The binder covers a highly charged surface of a bacterial Nudix hydrolase domain-containing protein, where strands bearing arginines and aromatic residues are bordered by loops rich in acidic side chains. It is a 65-residue minibinder that meets this surface mainly with two helices.

Target sequence: MKVENKINVRVRLVIIHNRKVLVQYRQKGDYYHYIGGHLEYGETIETACIRETKEECGNGVDFDFQKILYIRDFIKPDEDEHSLELFILGSIDKTGKLDGLKDPEHSDGSVWLAWLDIDNLPDNLLPKTLSPKLLRDFNSGFPKEGEYIGEIE

Starting design: VLDFDYDSPEDRAEALRLANALEHYANHGPPESEEDRVLKAEARELARRIFKRLDESPYFSEAQQ

Backbone model:
Amino acid sequence: MKVENKINVRVRLVIIHNRKVLVQYRQKGDYYHYIGGHLEYGETIETACIRETKEECGNGVDFDFQKILYIRDFIKPDEDEHSLELFILGSIDKTGKLDGLKDPEHSDGSVWLAWLDIDNLPDNLLPKTLSPKLLRDFNSGFPKEGEYIGEIE
Amino acid sequence: VLDFDYDSPEDRAEALRLANALEHYANHGPPESEEDRVLKAEARELARRIFKRLDESPYFSEAQQ
């Protein structure tokens, strides 16, 4: 069987609590991104979000799926990367002690969770162009279900 | 995991192809034996670890320009 170029699906969790957005910081490259990851064979979008929450925030943390916010293309030909990324609005039941929580897959302590002020999202939160859109949609009450936003950065 | 430089475009592409191949093997058909079941589970876990590293590192294309 040939398994070469494959289109993958990745969920990205948009978790907002007290006007702060939960993200992951990567010291190498100096950037933030939304938590989440690869949609696995046999998962629904919701079950992937639940699994990613437990992996990133702790096994006792539960994710409450609310809605699909955005769908974007993520294509990098020089890396054979072609993913469909789904930005999922949801909440978690345990928000404490996540700020600065290190990712054990990076034993040098170079990756950690952060709560960022939605009113002042940094330029190095990727995808960069999503930040002003998220703020506008948050202030308007997320009036639309699921929006295809193309190939943004 | 597995000696890839996840900041190198070439290594990321190779890691992605490996992760996809591992996932395909793990999910292709029912296990033929207990040994095959264990290997599929291990392949699935290794693919998950590779994907986690890939999913954390859009560094080269986005952070650089």

All structures and effects here come from comparing computed predictions, and none is measured. Each design mutates the best one so far, the working design.

## Design 1: P9Y

The predicted verdict on P9Y is detrimental. Pro9, in the binder's first helix, rests against the target's Glu79, whereas the tyrosine variant cannot be placed reliably. The larger ring may fit poorly beside this acidic loop, or the helix may benefit from proline's rigidity.

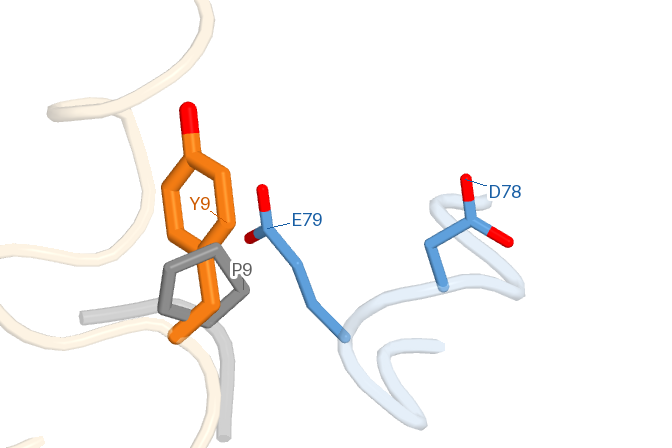
P9Y near target Asp78 and Glu79, with the old side chain gray, the new one orange and target residues blue. Here and below, any dashes link polar atoms that lie close in one sampled model; the description keeps to bonds found in a majority of the models.

## Design 2: N20L and D55Y

The N20L/D55Y variant is expected to bind far worse, and its position on the target is uncertain. Originally, binder Asn20 touches target Lys6, while Asp55, in the second helix, forms a salt bridge with target Arg10 and hydrogen bonds to the His38 backbone. Losing that carboxylate is a plausible cause, though neither mutation is tested alone.

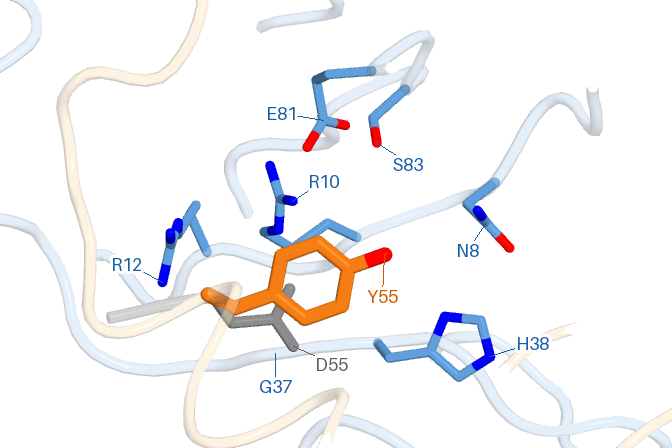
D55Y, overlaid on the earlier pose, near target Arg10, Arg12, Gly37 and His38.

## Design 3: F51L

Carrying F51L, the binder is predicted to bind worse than the working design. Leucine still reaches target His38 from the second helix, but the hydrogen bond to that histidine shifts from binder Glu23 to Asp55. A flat aromatic ring probably supports the histidine better than a branched side chain does.

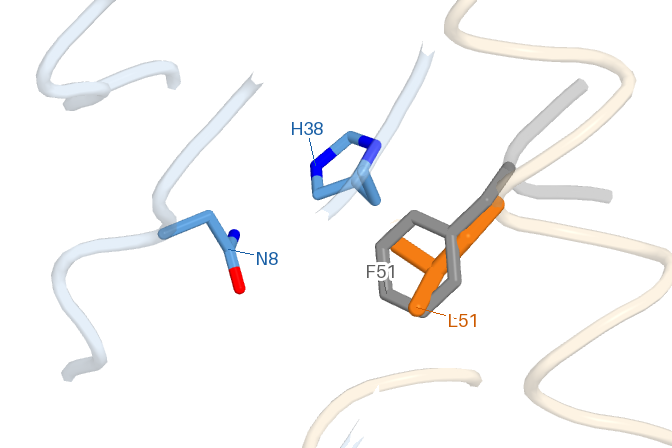
F51L beside target Asn8 and His38.

## Design 4: D7Y and S57M

D7Y with S57M is computed to be detrimental. Asp7, in a binder loop, pairs with target Lys28, and tyrosine finds no lasting partner there. In the second helix, Met57 leans on target Arg26, which serine only grazed. The added packing may not repay the lost salt bridge, or may itself be unwelcome.

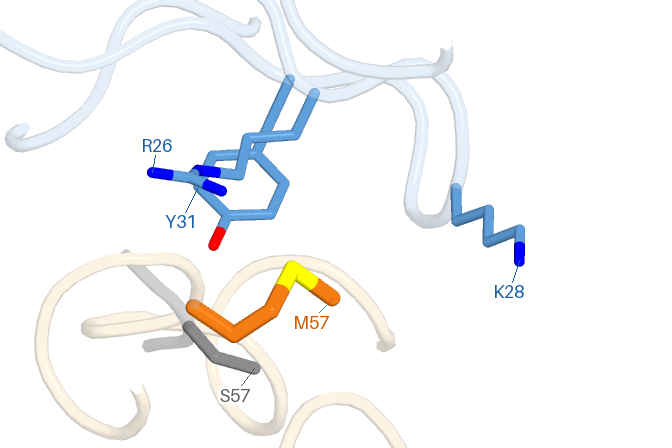
S57M with target Arg26, Lys28 and Tyr31.

## Design 5: A13G and R49F

The A13G/R49F variant binds worse in the prediction. Binder Ala13 sits against target Glu79 and Asp80, which glycine hardly reaches. In the second helix, Arg49 pairs with target Glu105, whereas phenylalanine makes no consistent contact. Either loss could account for the decline.

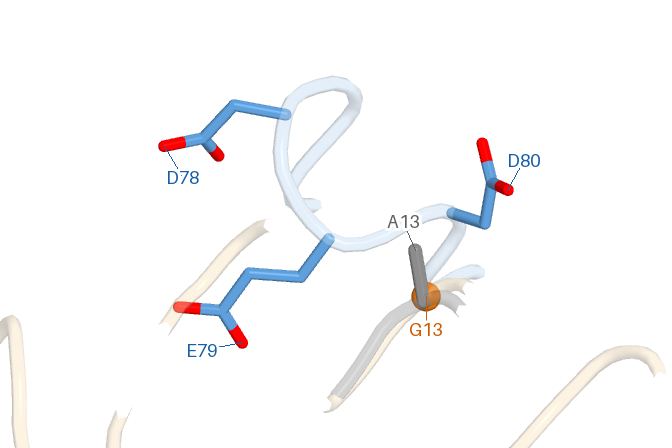
A13G beside target Asp78, Glu79 and Asp80.

## Design 6: R12N and A13K

With R12N and A13K, modelled binding is weaker than the working design's. These first-helix positions originally supply a salt bridge to target Glu79 and packing against Glu79 and Asp80. No dependable pose emerges for the variant, so moving the positive charge one residue along apparently does not preserve the fit.

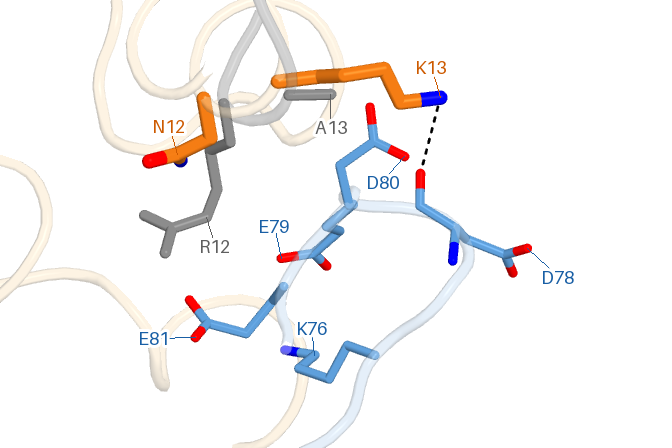
R12N and A13K near target Lys76, Glu79 and Asp80.

## Design 7: F60K

F60K comes out as detrimental in the calculation. Phe60, late in the binder's second helix, has no stable target contact at this stage, and lysine only brushes target Gly29. Binder Glu62 gains contact with target Glu153, but binder Tyr59 leaves target Tyr31, suggesting that phenylalanine helps position its neighbor.

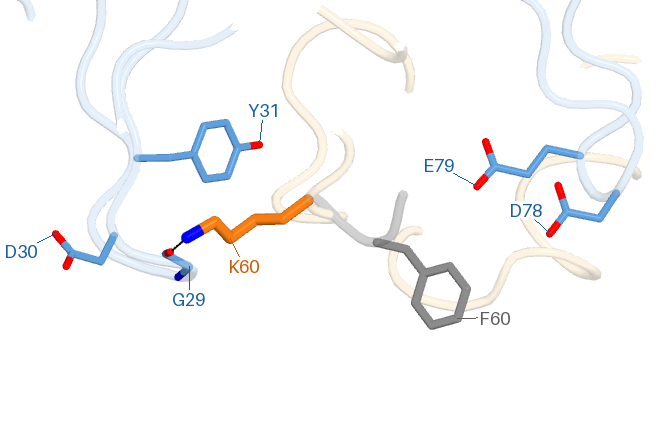
F60K with target Gly29, Asp30 and Tyr31.

## Design 8: R12V

The R12V variant is predicted to bind far worse. Valine cannot replace the arginine's salt bridge to target Glu79, and the binder has no convincing placement. That charge pair seems to outweigh any repulsion from nearby target Lys76, although valine's low helix propensity may also contribute.

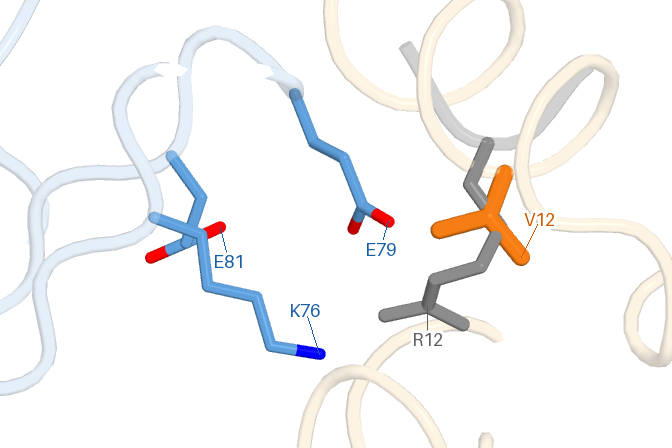
R12V near target Lys76, Glu79 and Glu81.

## Design 9: D7A and E56Q

Carrying D7A and E56Q, the binder is expected to bind less well. Binder Glu56 lies near the target's acidic Glu56 and Asp103 and hydrogen bonds to its His106. Glutamine removes the repulsion and bonds to Asp103 instead, while its backbone switches from target Tyr31 to Arg26 and His33. Meanwhile, binder Ala7 gives up the salt bridge to target Lys28, so the cost cannot be assigned to either mutation.

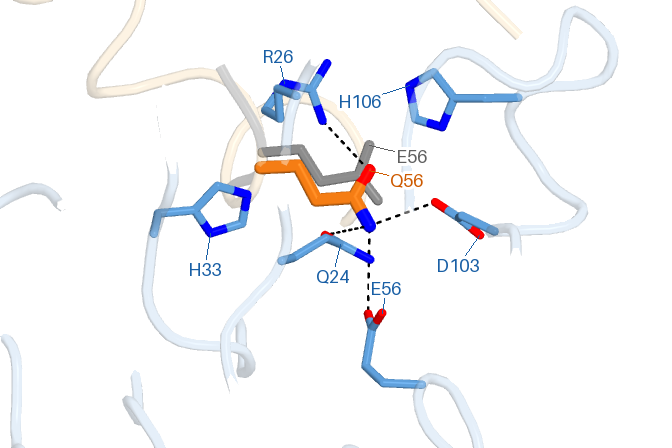
E56Q among target Arg26, His33, Glu56, Asp103 and His106.

## Design 10: S57L

For S57L, the computed verdict is detrimental. Binder Ser57 lightly touches target Arg26 and Tyr31, and leucine merely skims Tyr31. These contacts explain little, though both bulky, hydrophobic replacements tried here belong to poorer designs.

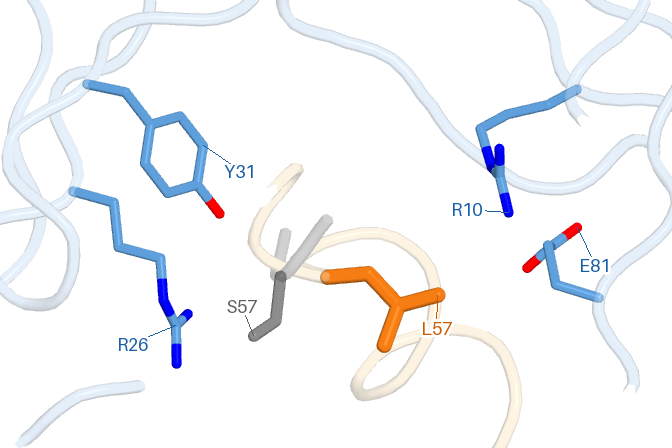
S57L near target Arg26 and Tyr31.

## Design 11: R12K and R48K

The R12K/R48K variant is predicted to bind about equally well and is not kept. Binder Lys12 preserves the salt bridge to target Glu79. In the second helix, Lys48 retains the one to target Glu40 and adds another to Glu55. Positive charge seems to matter more than arginine's particular shape.

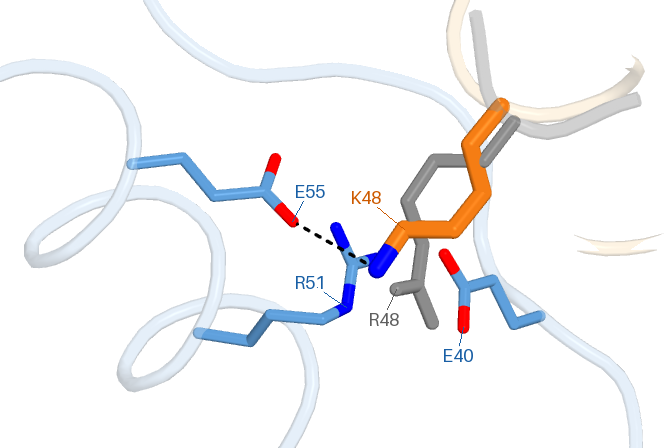
R48K with target Glu40, Arg51 and Glu55.

## Design 12: P58K

With P58K, predicted binding improves, and this becomes the working design. Pro58, in the binder's second helix, contacts only target Phe74. Lysine keeps that contact, forms a salt bridge with target Glu81 and makes a backbone hydrogen bond to target Lys76. Its long hydrocarbon stem and charged tip plausibly suit this mixed aromatic and acidic site, despite lying against the target's positive Arg10.

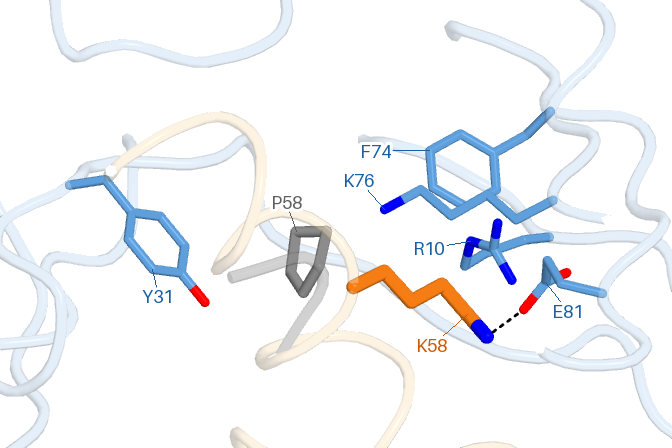
P58K among target Arg10, Phe74, Lys76 and Glu81.

## Design 13: E23P and F51N

E23P with F51N is computed to be severely detrimental, leaving no trustworthy pose. Glu23, in the binder's first helix, pairs with target Lys6 and joins binder Phe51 in holding target His38. Proline removes the charge and may distort the helix, while asparagine removes the ring, so both could contribute.

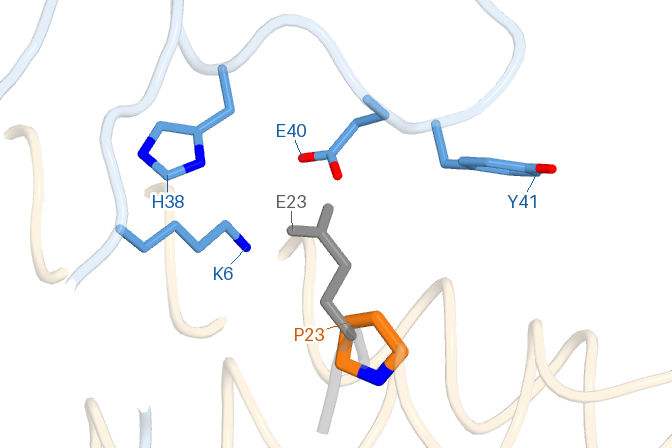
E23P near target Lys6, His38, Glu40 and Tyr41.

## Design 14: H24V

The H24V variant is expected to bind about as well as the working design and is not retained. His24, in the binder's first helix, touches target Met1 and Val3, and valine keeps the Val3 contact. Histidine appears dispensable, and contacts gained elsewhere bring no clear benefit.

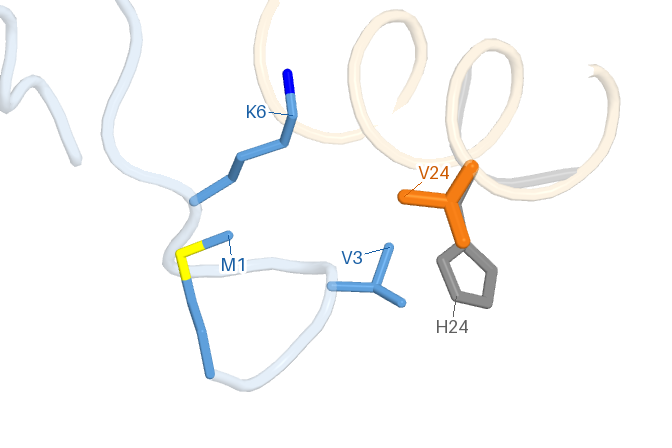
H24V beside target Met1, Val3 and Lys6.

## Design 15: A21G

Carrying A21G, the binder is predicted to bind better, and the mutation is kept. This first-helix position only grazes the target's N-terminus as either residue. Farther away, binder Tyr59 gains packing and a hydrogen bond with target Arg12, while binder Ser57 loses its bond to target Arg26. A subtle reseating is possible, but the local contacts do not explain the gain.

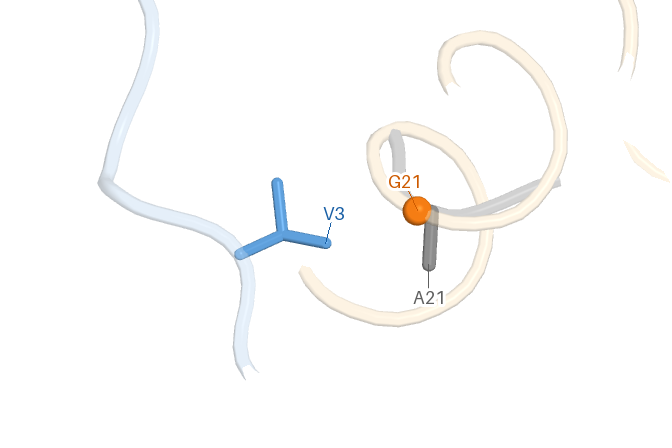
A21G near target Val3.

## Design 16: L39E and I50L

The predicted verdict on L39E with I50L is beneficial, and both enter the working design. Neither second-helix position makes lasting target contact, before or after. In the first helix, however, Glu14 gains a salt bridge to target Lys2, and binder Arg17 settles against Lys2 and bonds backbone to backbone with target Val3. The effect looks indirect, perhaps through helix packing, and cannot be credited to one mutation.

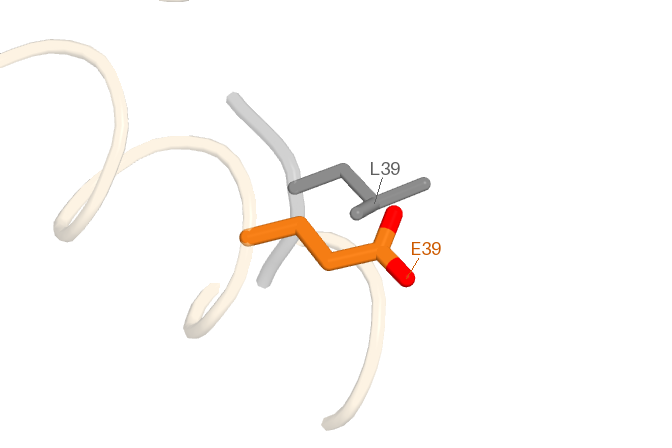
L39E, with no target residue close enough to be drawn.

## Design 17: N20Y and E42V

The N20Y/E42V variant binds far worse in the prediction. Binder Tyr20 still meets target Val3 and Lys6 but lacks asparagine's hydrogen bond to Asn8, and binder Arg17 loses its packing along target Lys2 to Glu4. The ring may crowd that segment. Binder position 42 has no regular target contact as either residue, but valine could affect the second helix.

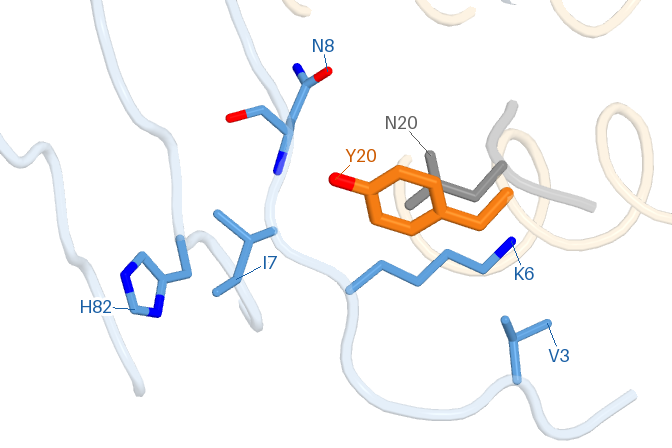
N20Y among target Val3, Lys6 and Asn8.

## Design 18: F60Y

With F60Y, modelled binding is much like the working design's, so phenylalanine stays. Binder Phe60 by now lies against target Lys28, Gly29 and Tyr31, and tyrosine does the same. The ring appears to do the work, with little added by the hydroxyl.

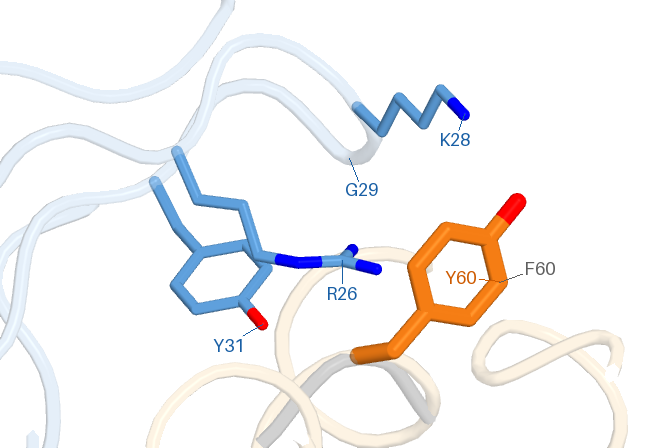
F60Y beside target Lys28, Gly29 and Tyr31.

## What this target wants

The best design overall is Design 16, which carries A21G, L39E, I50L and P58K. It is predicted to bind far better than the starting design, with a confidently modelled interface.

Final sequence: VLDFDYDSPEDRAEALRLANGLEHYANHGPPESEEDRVEKAEARELARRLFKRLDESKYFSEAQQ

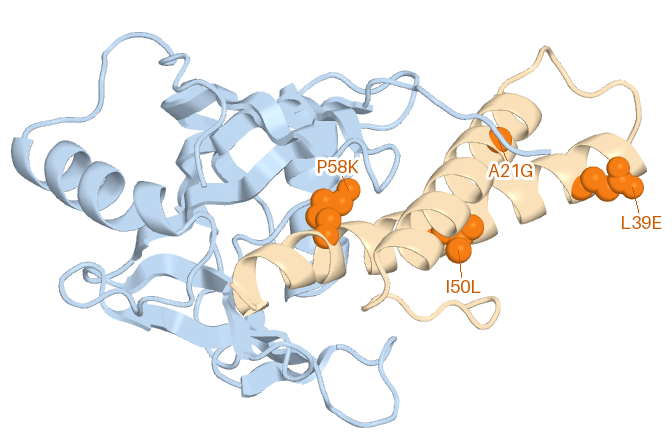
The final complex, with the target pale blue, the binder pale orange and side chains that differ from the start as orange spheres.

The predictions favor a binder that matches the target's charges locally. That means arginine or lysine at binder positions 12 and 48, facing target Glu79 and Glu40, and lysine at 58, reaching target Phe74 and Glu81. Binder Asp7, Glu23, Arg49 and Asp55 pair with target Lys28, Lys6, Glu105 and Arg10, respectively, and look worth preserving, although each is changed only alongside another mutation.

Between the charges, the favored binder has aromatic rings at 51, against target His38, and at 60, beside target Tyr31, with a compact hydrogen-bonding residue at 20 for target Asn8. Binder Tyr59 is extensively engaged but untested. Glycine at 21 and the Glu39/Leu50 pair appear to help indirectly.

The predictions argue against trading salt bridges for hydrophobic side chains, especially at binder position 12, and against tyrosine at 9, leucine at 51 or 57, and lysine at 60. Bulky residues at 20 and proline at 23 also look best avoided, though that evidence comes from paired mutations.